Minibinder design against a Lentisphaerota carrier domain-containing protein

Target sequence: MENPTADQVKAWLLEEISAITGTDAKLIDPSHSLSQNGISSMGFVELLIGISREFKIELLNSELSASDVASIDAFAAKIARTGS

Starting minibinder sequence: SEEEEEERREEIRIYGERYRKFSPEERKEAKKAIKLLKKLAKSLLQEPDMDPDARAFFKDLKEFAEEMLKELDKIDEEGGGEEEEEQ

Predicted structure:
Amino acid sequence: MENPTADQVKAWLLEEISAITGTDAKLIDPSHSLSQNGISSMGFVELLIGISREFKIELLNSELSASDVASIDAFAAKIARTGS
Amino acid sequence: SEEEEEERREEIRIYGERYRKFSPEERKEAKKAIKLLKKLAKSLLQEPDMDPDARAFFKDLKEFAEEMLKELDKIDEEGGGEEEEEQ
């Protein structure tokens, strides 16, 4: 997916996190962090692989701040900005 | 805790067994993601304003990534040498 909106990235993240954790996507709280929503260290690895494949971006080449990873909403916005 | 550490080691062992069966391309992809995770955690731990709970999470994440890379490097070294038995 090229030039995704933050809403498109958020929707994708919720479905992927649901698949990783086994949690219904509707129960995932996007105002909370990955850790707070039950993502383990290994889950984070799987998620990063998925992001790279889906959005064709290299997060390593961007600057991530603590605020960018404080919530799923913030992470989605950062990914959308990086992919545009 | 000791129980959490044991669970982490088991997680690494299990992923290592999956990794043994990866194609060369899948191995590169996995190691790239884990190296990215390590760099992100190290960079974020430099942030002065990070919430203590978030800081603890990234510290654990960095240690996980370091331990995982050691395990995967060991597996790669086995593969490089074991395909060709030498005296």

The site on this carrier domain-containing protein centres on a helical stretch carrying Ser41, Met42, Phe44, Val45, Leu48 and Ile49. The charged target residues Glu46, Arg53 and Glu58 lie around it, and a loop leads through Leu59, Leu60, Leu64 and Ser65 to Ala66 and Val69. The binder meets the site mostly with helices 2 and 3. All structures and binding outcomes here are computed, and none comes from an assay. Each candidate is made from, and compared with, the parent sequence, meaning the best design so far.

The first candidate, S43N, shows no predicted change from the parent sequence. At this position in binder helix 2, neither serine nor asparagine keeps a steady contact with the target, so the swap has little to act on. It is not kept.

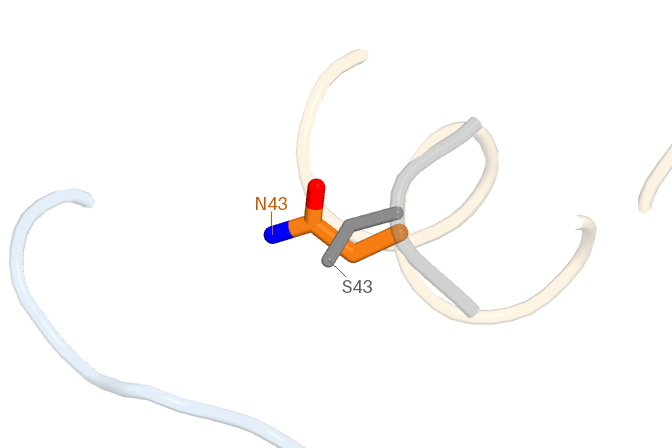
S43N, with no target residue near enough to draw; in the close-ups the old side chain is gray, the new one orange and target residues blue. Each close-up shows one of several predicted models, with close polar atoms joined by dashes; a bond that most other predictions lack is treated as absent in the text.

After E11K, the predicted affinity is lower. Binder Glu11, in helix 1, only grazes target Ser40 and Met42, whereas lysine lies against Met42. Binder Asp60 gains a hydrogen bond to target Ser41, but binder Glu29 loses its salt bridge with target Arg53, and binder Ala33 leaves target Ile49. The new contact may come at the expense of how helix 2 sits. Glu11 stays.

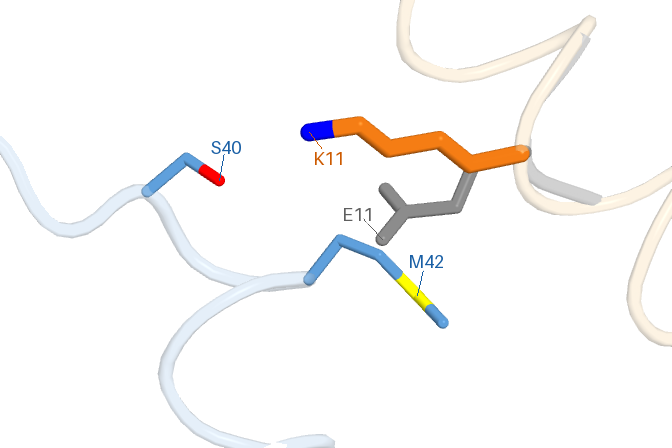
E11K beside target Ser40 and Met42, with the old binder laid onto the new pose.

In silico, E47D is on par with the parent sequence. Glu47, in a binder loop, rests against target Ala66, and the shorter aspartate hardly reaches it. That contact seems to contribute little here, and the substitution is set aside.

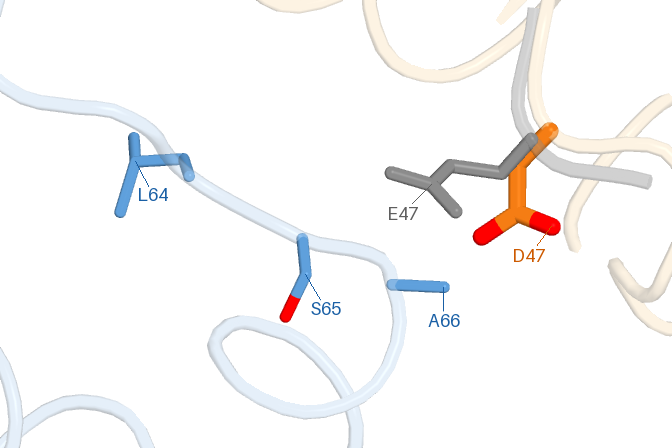
E47D near target Leu64, Ser65 and Ala66.

In the modelled complex, F64V binds less favorably than the parent sequence. Binder Phe64, in helix 3, covers target Ser41, Met42 and Val45, while the smaller valine misses Val45. Binder Phe57 and Leu61 pick up contacts with target Ser41, and binder Met68 with target Met42, but helix 2 loses its links to target Arg53 and Ile49. The ring's bulk probably helps seat the binder, and phenylalanine is retained.

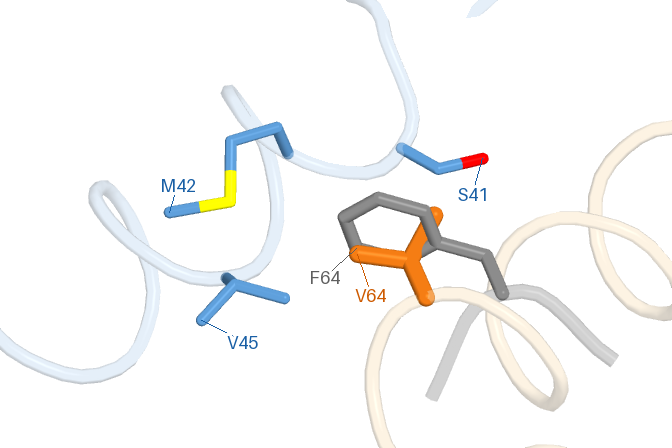
F64V against target Ser41, Met42 and Val45.

M50W makes no predicted difference. Methionine and tryptophan in this binder loop both lie on target Ala66. Helix 2 gains contacts with target Leu48, Leu60 and Val69, while binder Leu44 parts from target Ser65 and binder Phe58 from target Val69. These changes may cancel out, and Met50 stays.

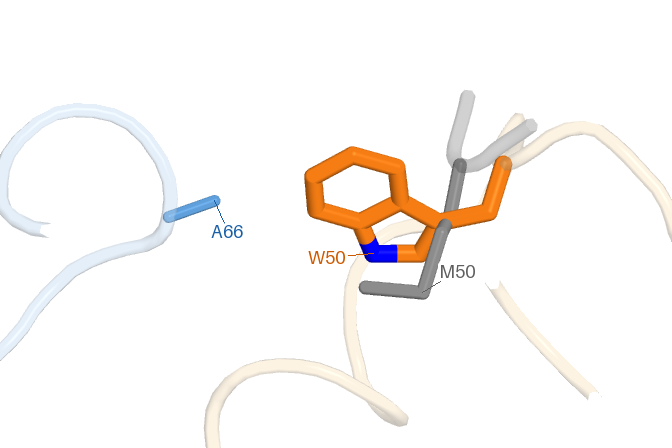
M50W at target Ala66, with the old binder laid onto the new pose.

After Y15F, the computed affinity is about the same. Without the hydroxyl, this ring in binder helix 1 still contacts target Met42 and also reaches Ile49. The hydroxyl appears dispensable, but removing it gains nothing, so the parent sequence stands.

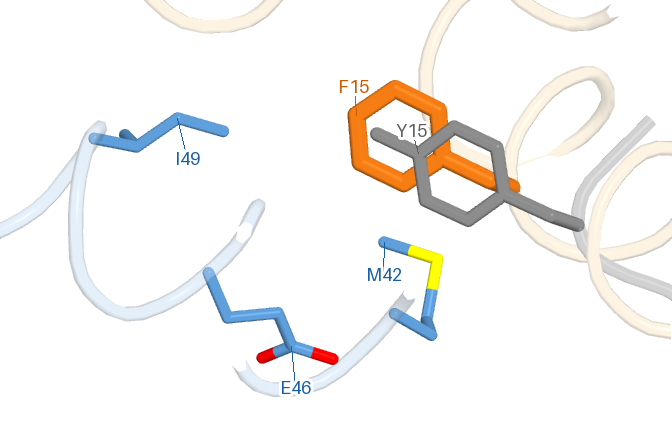
Y15F near target Met42, Glu46 and Ile49.

In silico, A30W roughly matches the parent sequence. Binder Ala30, in helix 2, just brushes target Ile49, while tryptophan spreads over Met42, Val45 and Ile49. The contacts do not explain why so much added hydrophobic packing brings no benefit. It is not carried forward.

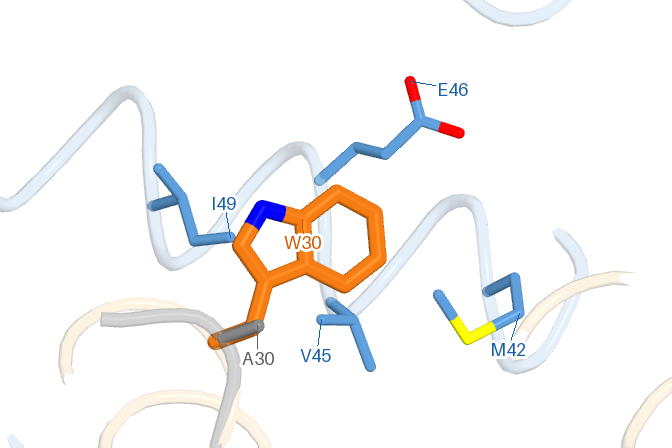
A30W near target Met42, Val45, Glu46 and Ile49.

The E11M/R18Y/L36Y candidate is predicted to bind far less favorably than the parent sequence and is discarded. In the parent sequence, binder Glu11 skims target Ser40 and Met42, binder Arg18 pairs with target Glu46, and binder Leu36 lies on target Leu60. The candidate has no reliable placement on the target, so its contacts cannot be read. Tyrosine cannot form the salt bridge that arginine makes, but this candidate alone cannot assign blame to any one substitution.

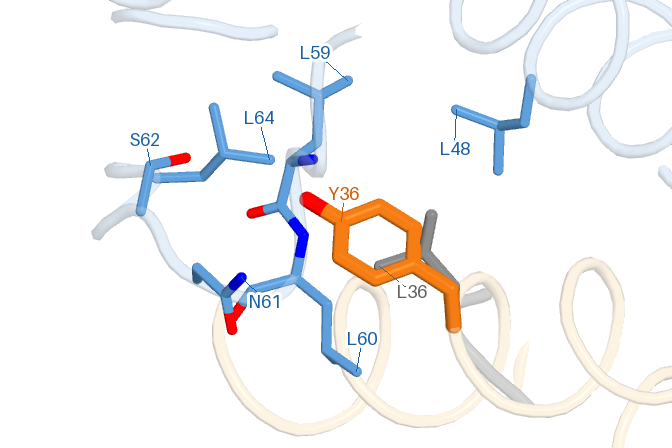
L36Y near target Leu48, Leu59, Leu60 and Leu64, with the variant laid onto the earlier design's pose.

For A30H, the prediction is essentially unchanged. Histidine turns the faint touch of binder Ala30 on target Ile49 into steady packing. Alanine, histidine and tryptophan all fare alike, which suggests a tolerant position, and alanine remains.

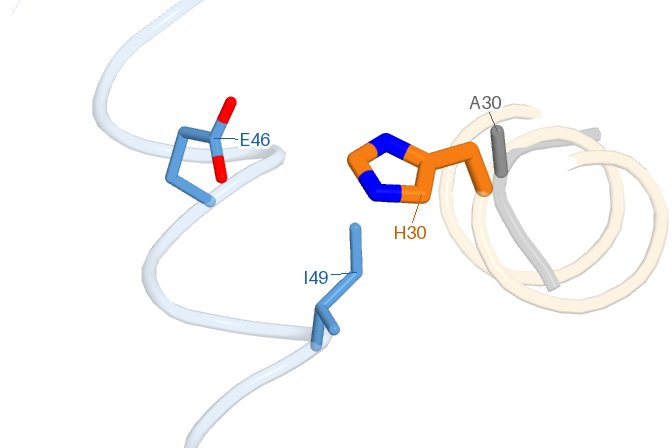
A30H near target Glu46 and Ile49.

After E11M alone, the predicted affinity is much lower. Like lysine, methionine settles on target Met42, and binder Ala33 again loses target Ile49. Binder Leu37 also leaves target Leu48, and binder Leu44 leaves target Ser65. Both replacements remove a negative charge and press on Met42, and either effect might unsettle helix 2. E11M could by itself account for much of the loss with E11M/R18Y/L36Y, and it is rejected.

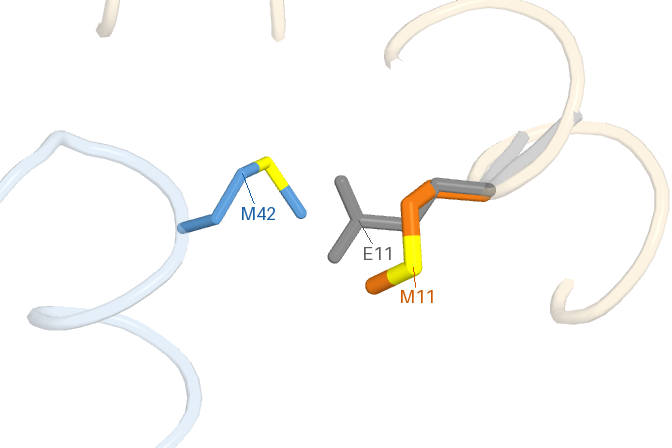
E11M beside target Met42, with the old binder laid onto the new pose.

In silico, A33I is level with the parent sequence. Isoleucine in binder helix 2 contacts target Ile49 as alanine does, and the salt bridge from binder Arg18 to target Glu46 disappears. Either that bridge matters little or the larger side chain offsets its loss. Ala33 stays.

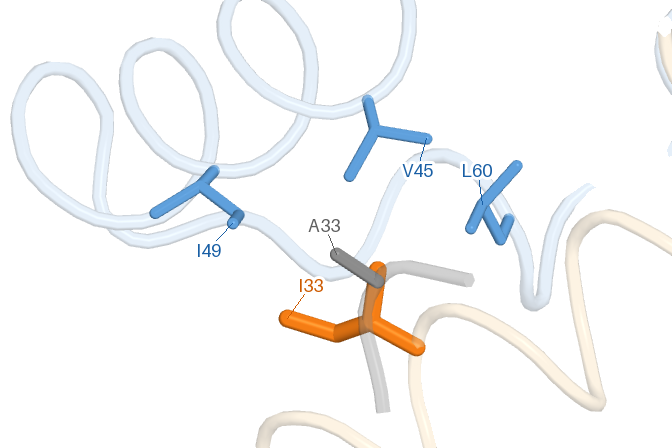
A33I near target Val45, Ile49 and Leu60.

In the modelled complex, L36A/E47D/F57Y binds about as favorably as the parent sequence. Binder Ala36 keeps leucine's contact with target Leu60 and adds Leu59, while binder Asp47 again falls almost clear of target Ala66. In helix 3, binder Tyr57 keeps phenylalanine's contacts with target Ser35 and Phe44 and adds a hydrogen bond to the backbone of target Ile39. A gain at one position could hide a loss at another, and none of these substitutions is kept.

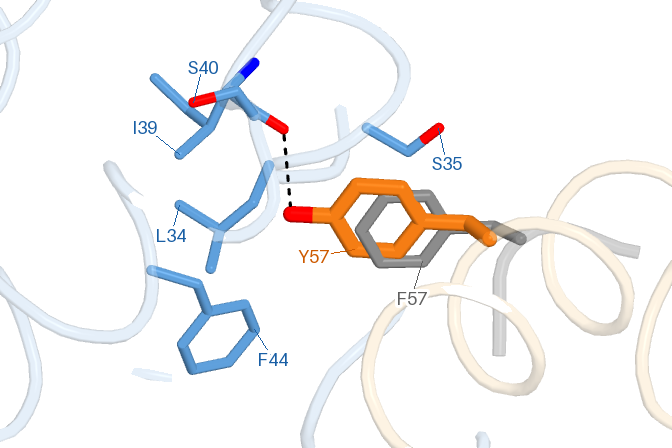
F57Y near target Ser35, Ile39, Ser40 and Phe44.

F58Y is a predicted improvement on the parent sequence. Binder Phe58, in helix 3, sits against target Val69, which tyrosine only grazes, and binder Lys39 gains a hydrogen bond to the backbone of target Leu60. The hydroxyl may encourage a small shift in fit, although the contacts leave the cause unclear, since the same bond appears with M50W to no benefit. This candidate becomes the parent sequence.

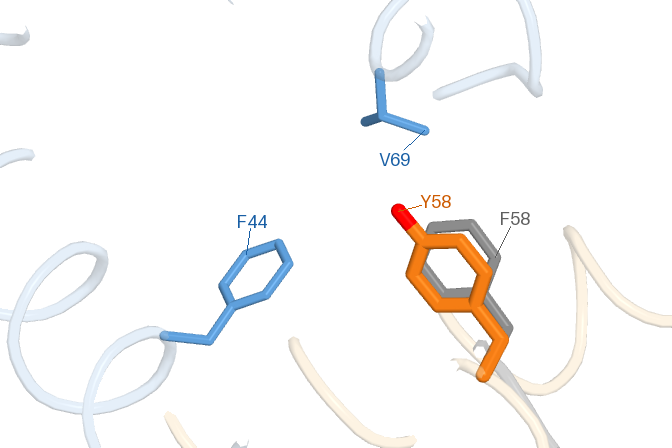
F58Y near target Phe44 and Val69.

After L61N, the predicted affinity is higher. Binder Leu61, in helix 3, packs against target Ser41 and Phe44, whereas asparagine hydrogen-bonds to Ser41. A polar partner plausibly suits the serine better than a hydrocarbon does, enough to outweigh the lost packing here and between binder Leu37 and target Leu48. L61N joins F58Y in the parent sequence.

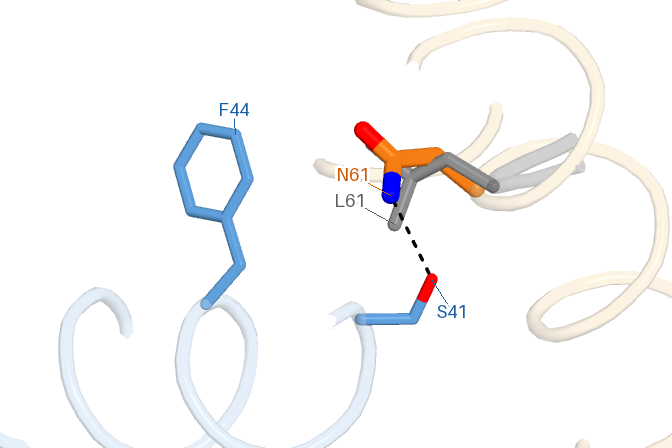
L61N beside target Ser41 and Phe44.

In silico, L37Q/L40I/S43N, all in binder helix 2, improves on the parent sequence. Binder Gln37 keeps leucine's packing on target Phe44 and adds a hydrogen bond to the backbone of target Ser41. Binder Ile40 holds on to target Phe44 and Leu64 but trades Val69 for Leu48. Binder position 43 stays marginal, brushing target Glu63 instead of Leu64.

Elsewhere, binder Glu47 gains packing on target Ser65 and a hydrogen bond to the backbone of target Ala66, and binder Tyr58 closes onto target Val69. Binder Ala33, Leu44 and Phe57 lose target Leu48, Ala66 and Phe44, respectively. S43N was neutral alone in the starting design, so the other substitutions are likelier sources of the gain, but neither is isolated. All are carried forward.

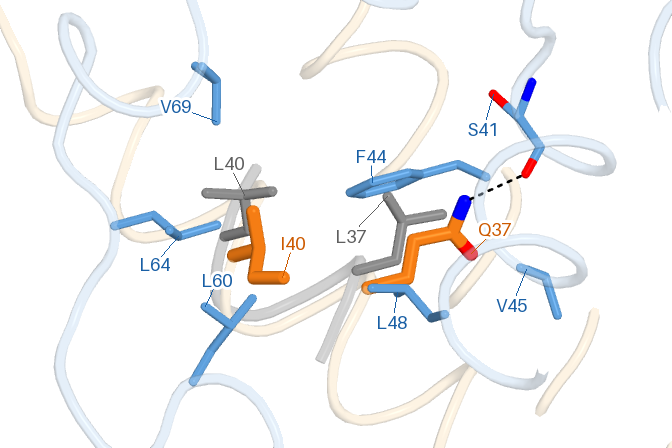
L40I and L37Q among target Ser41, Phe44, Val45, Leu48, Leu64 and Val69.

In the modelled complex, L36M binds about as favorably as the parent sequence. Binder Leu36, in helix 2, now lies on target Leu48 and Leu59. The longer, more flexible methionine also reaches target Glu58 and Leu60, and binder Lys39 comes to rest on that leucine too. As at binder position 30, broader contact brings no evident advantage, and Leu36 stays.

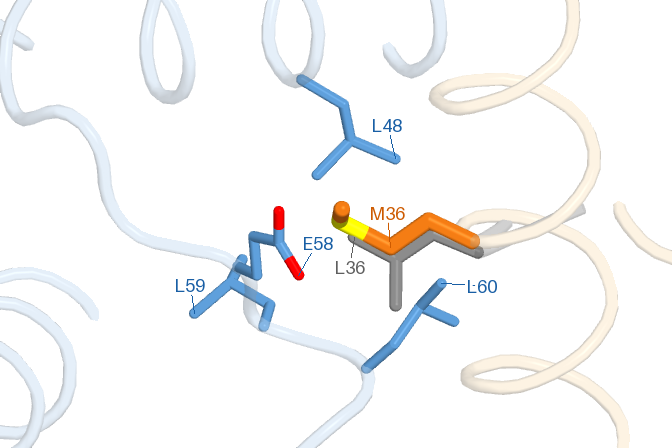
L36M near target Leu48, Glu58, Leu59 and Leu60.

The best design overall carries L37Q/L40I/S43N/F58Y/L61N. It is predicted to bind far better than the starting design, with a confidently modelled interface.

Final sequence: SEEEEEERREEIRIYGERYRKFSPEERKEAKKAIKLQKKIAKNLLQEPDMDPDARAFYKDNKEFAEEMLKELDKIDEEGGGEEEEEQ

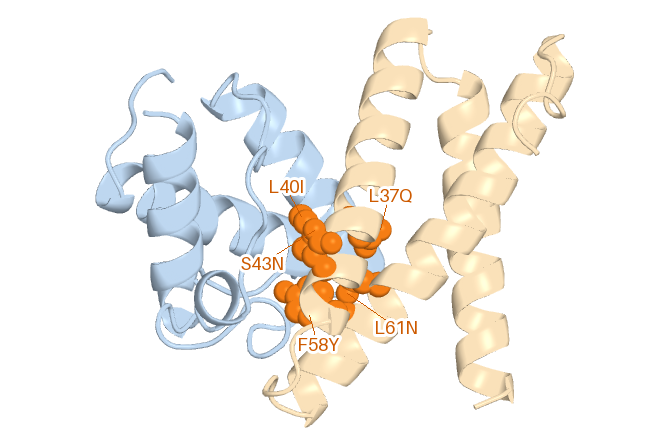
The final complex, with the target pale blue, the binder pale orange and side chains that differ from the start as orange spheres.

Against this target, the predictions favor a hydrophobic binder face with polar groups placed at target Ser41. Binder position 61 does better with asparagine than leucine, and binder Gln37, though only tried in combination, bonds to the same serine's backbone. Nonpolar binder residues at 33, 34, 36 and 40 cover target Ile49, Val45, Leu48, Leu59, Phe44 and Leu64. The binder's aromatic rings complete the face: Tyr15 and Phe64 on target Met42, Phe57 near target Ser35, and tyrosine in preference to phenylalanine at 58, by target Val69.

Around the rim, the best model pairs binder Arg18, Glu29 and Lys32 with target Glu46, Arg53 and Glu58, and binder Glu47 bonds to the backbone of target Ala66, though the individual worth of these links is not established. The predictions argue against replacing binder Glu11 with lysine or methionine and against shrinking binder Phe64 to valine. Each of these pulls binder Ala33 off target Ile49, so that contact is worth watching. Larger side chains at binder positions 30, 33, 36 and 50 can be tolerated, but none of those tried gives a predicted gain.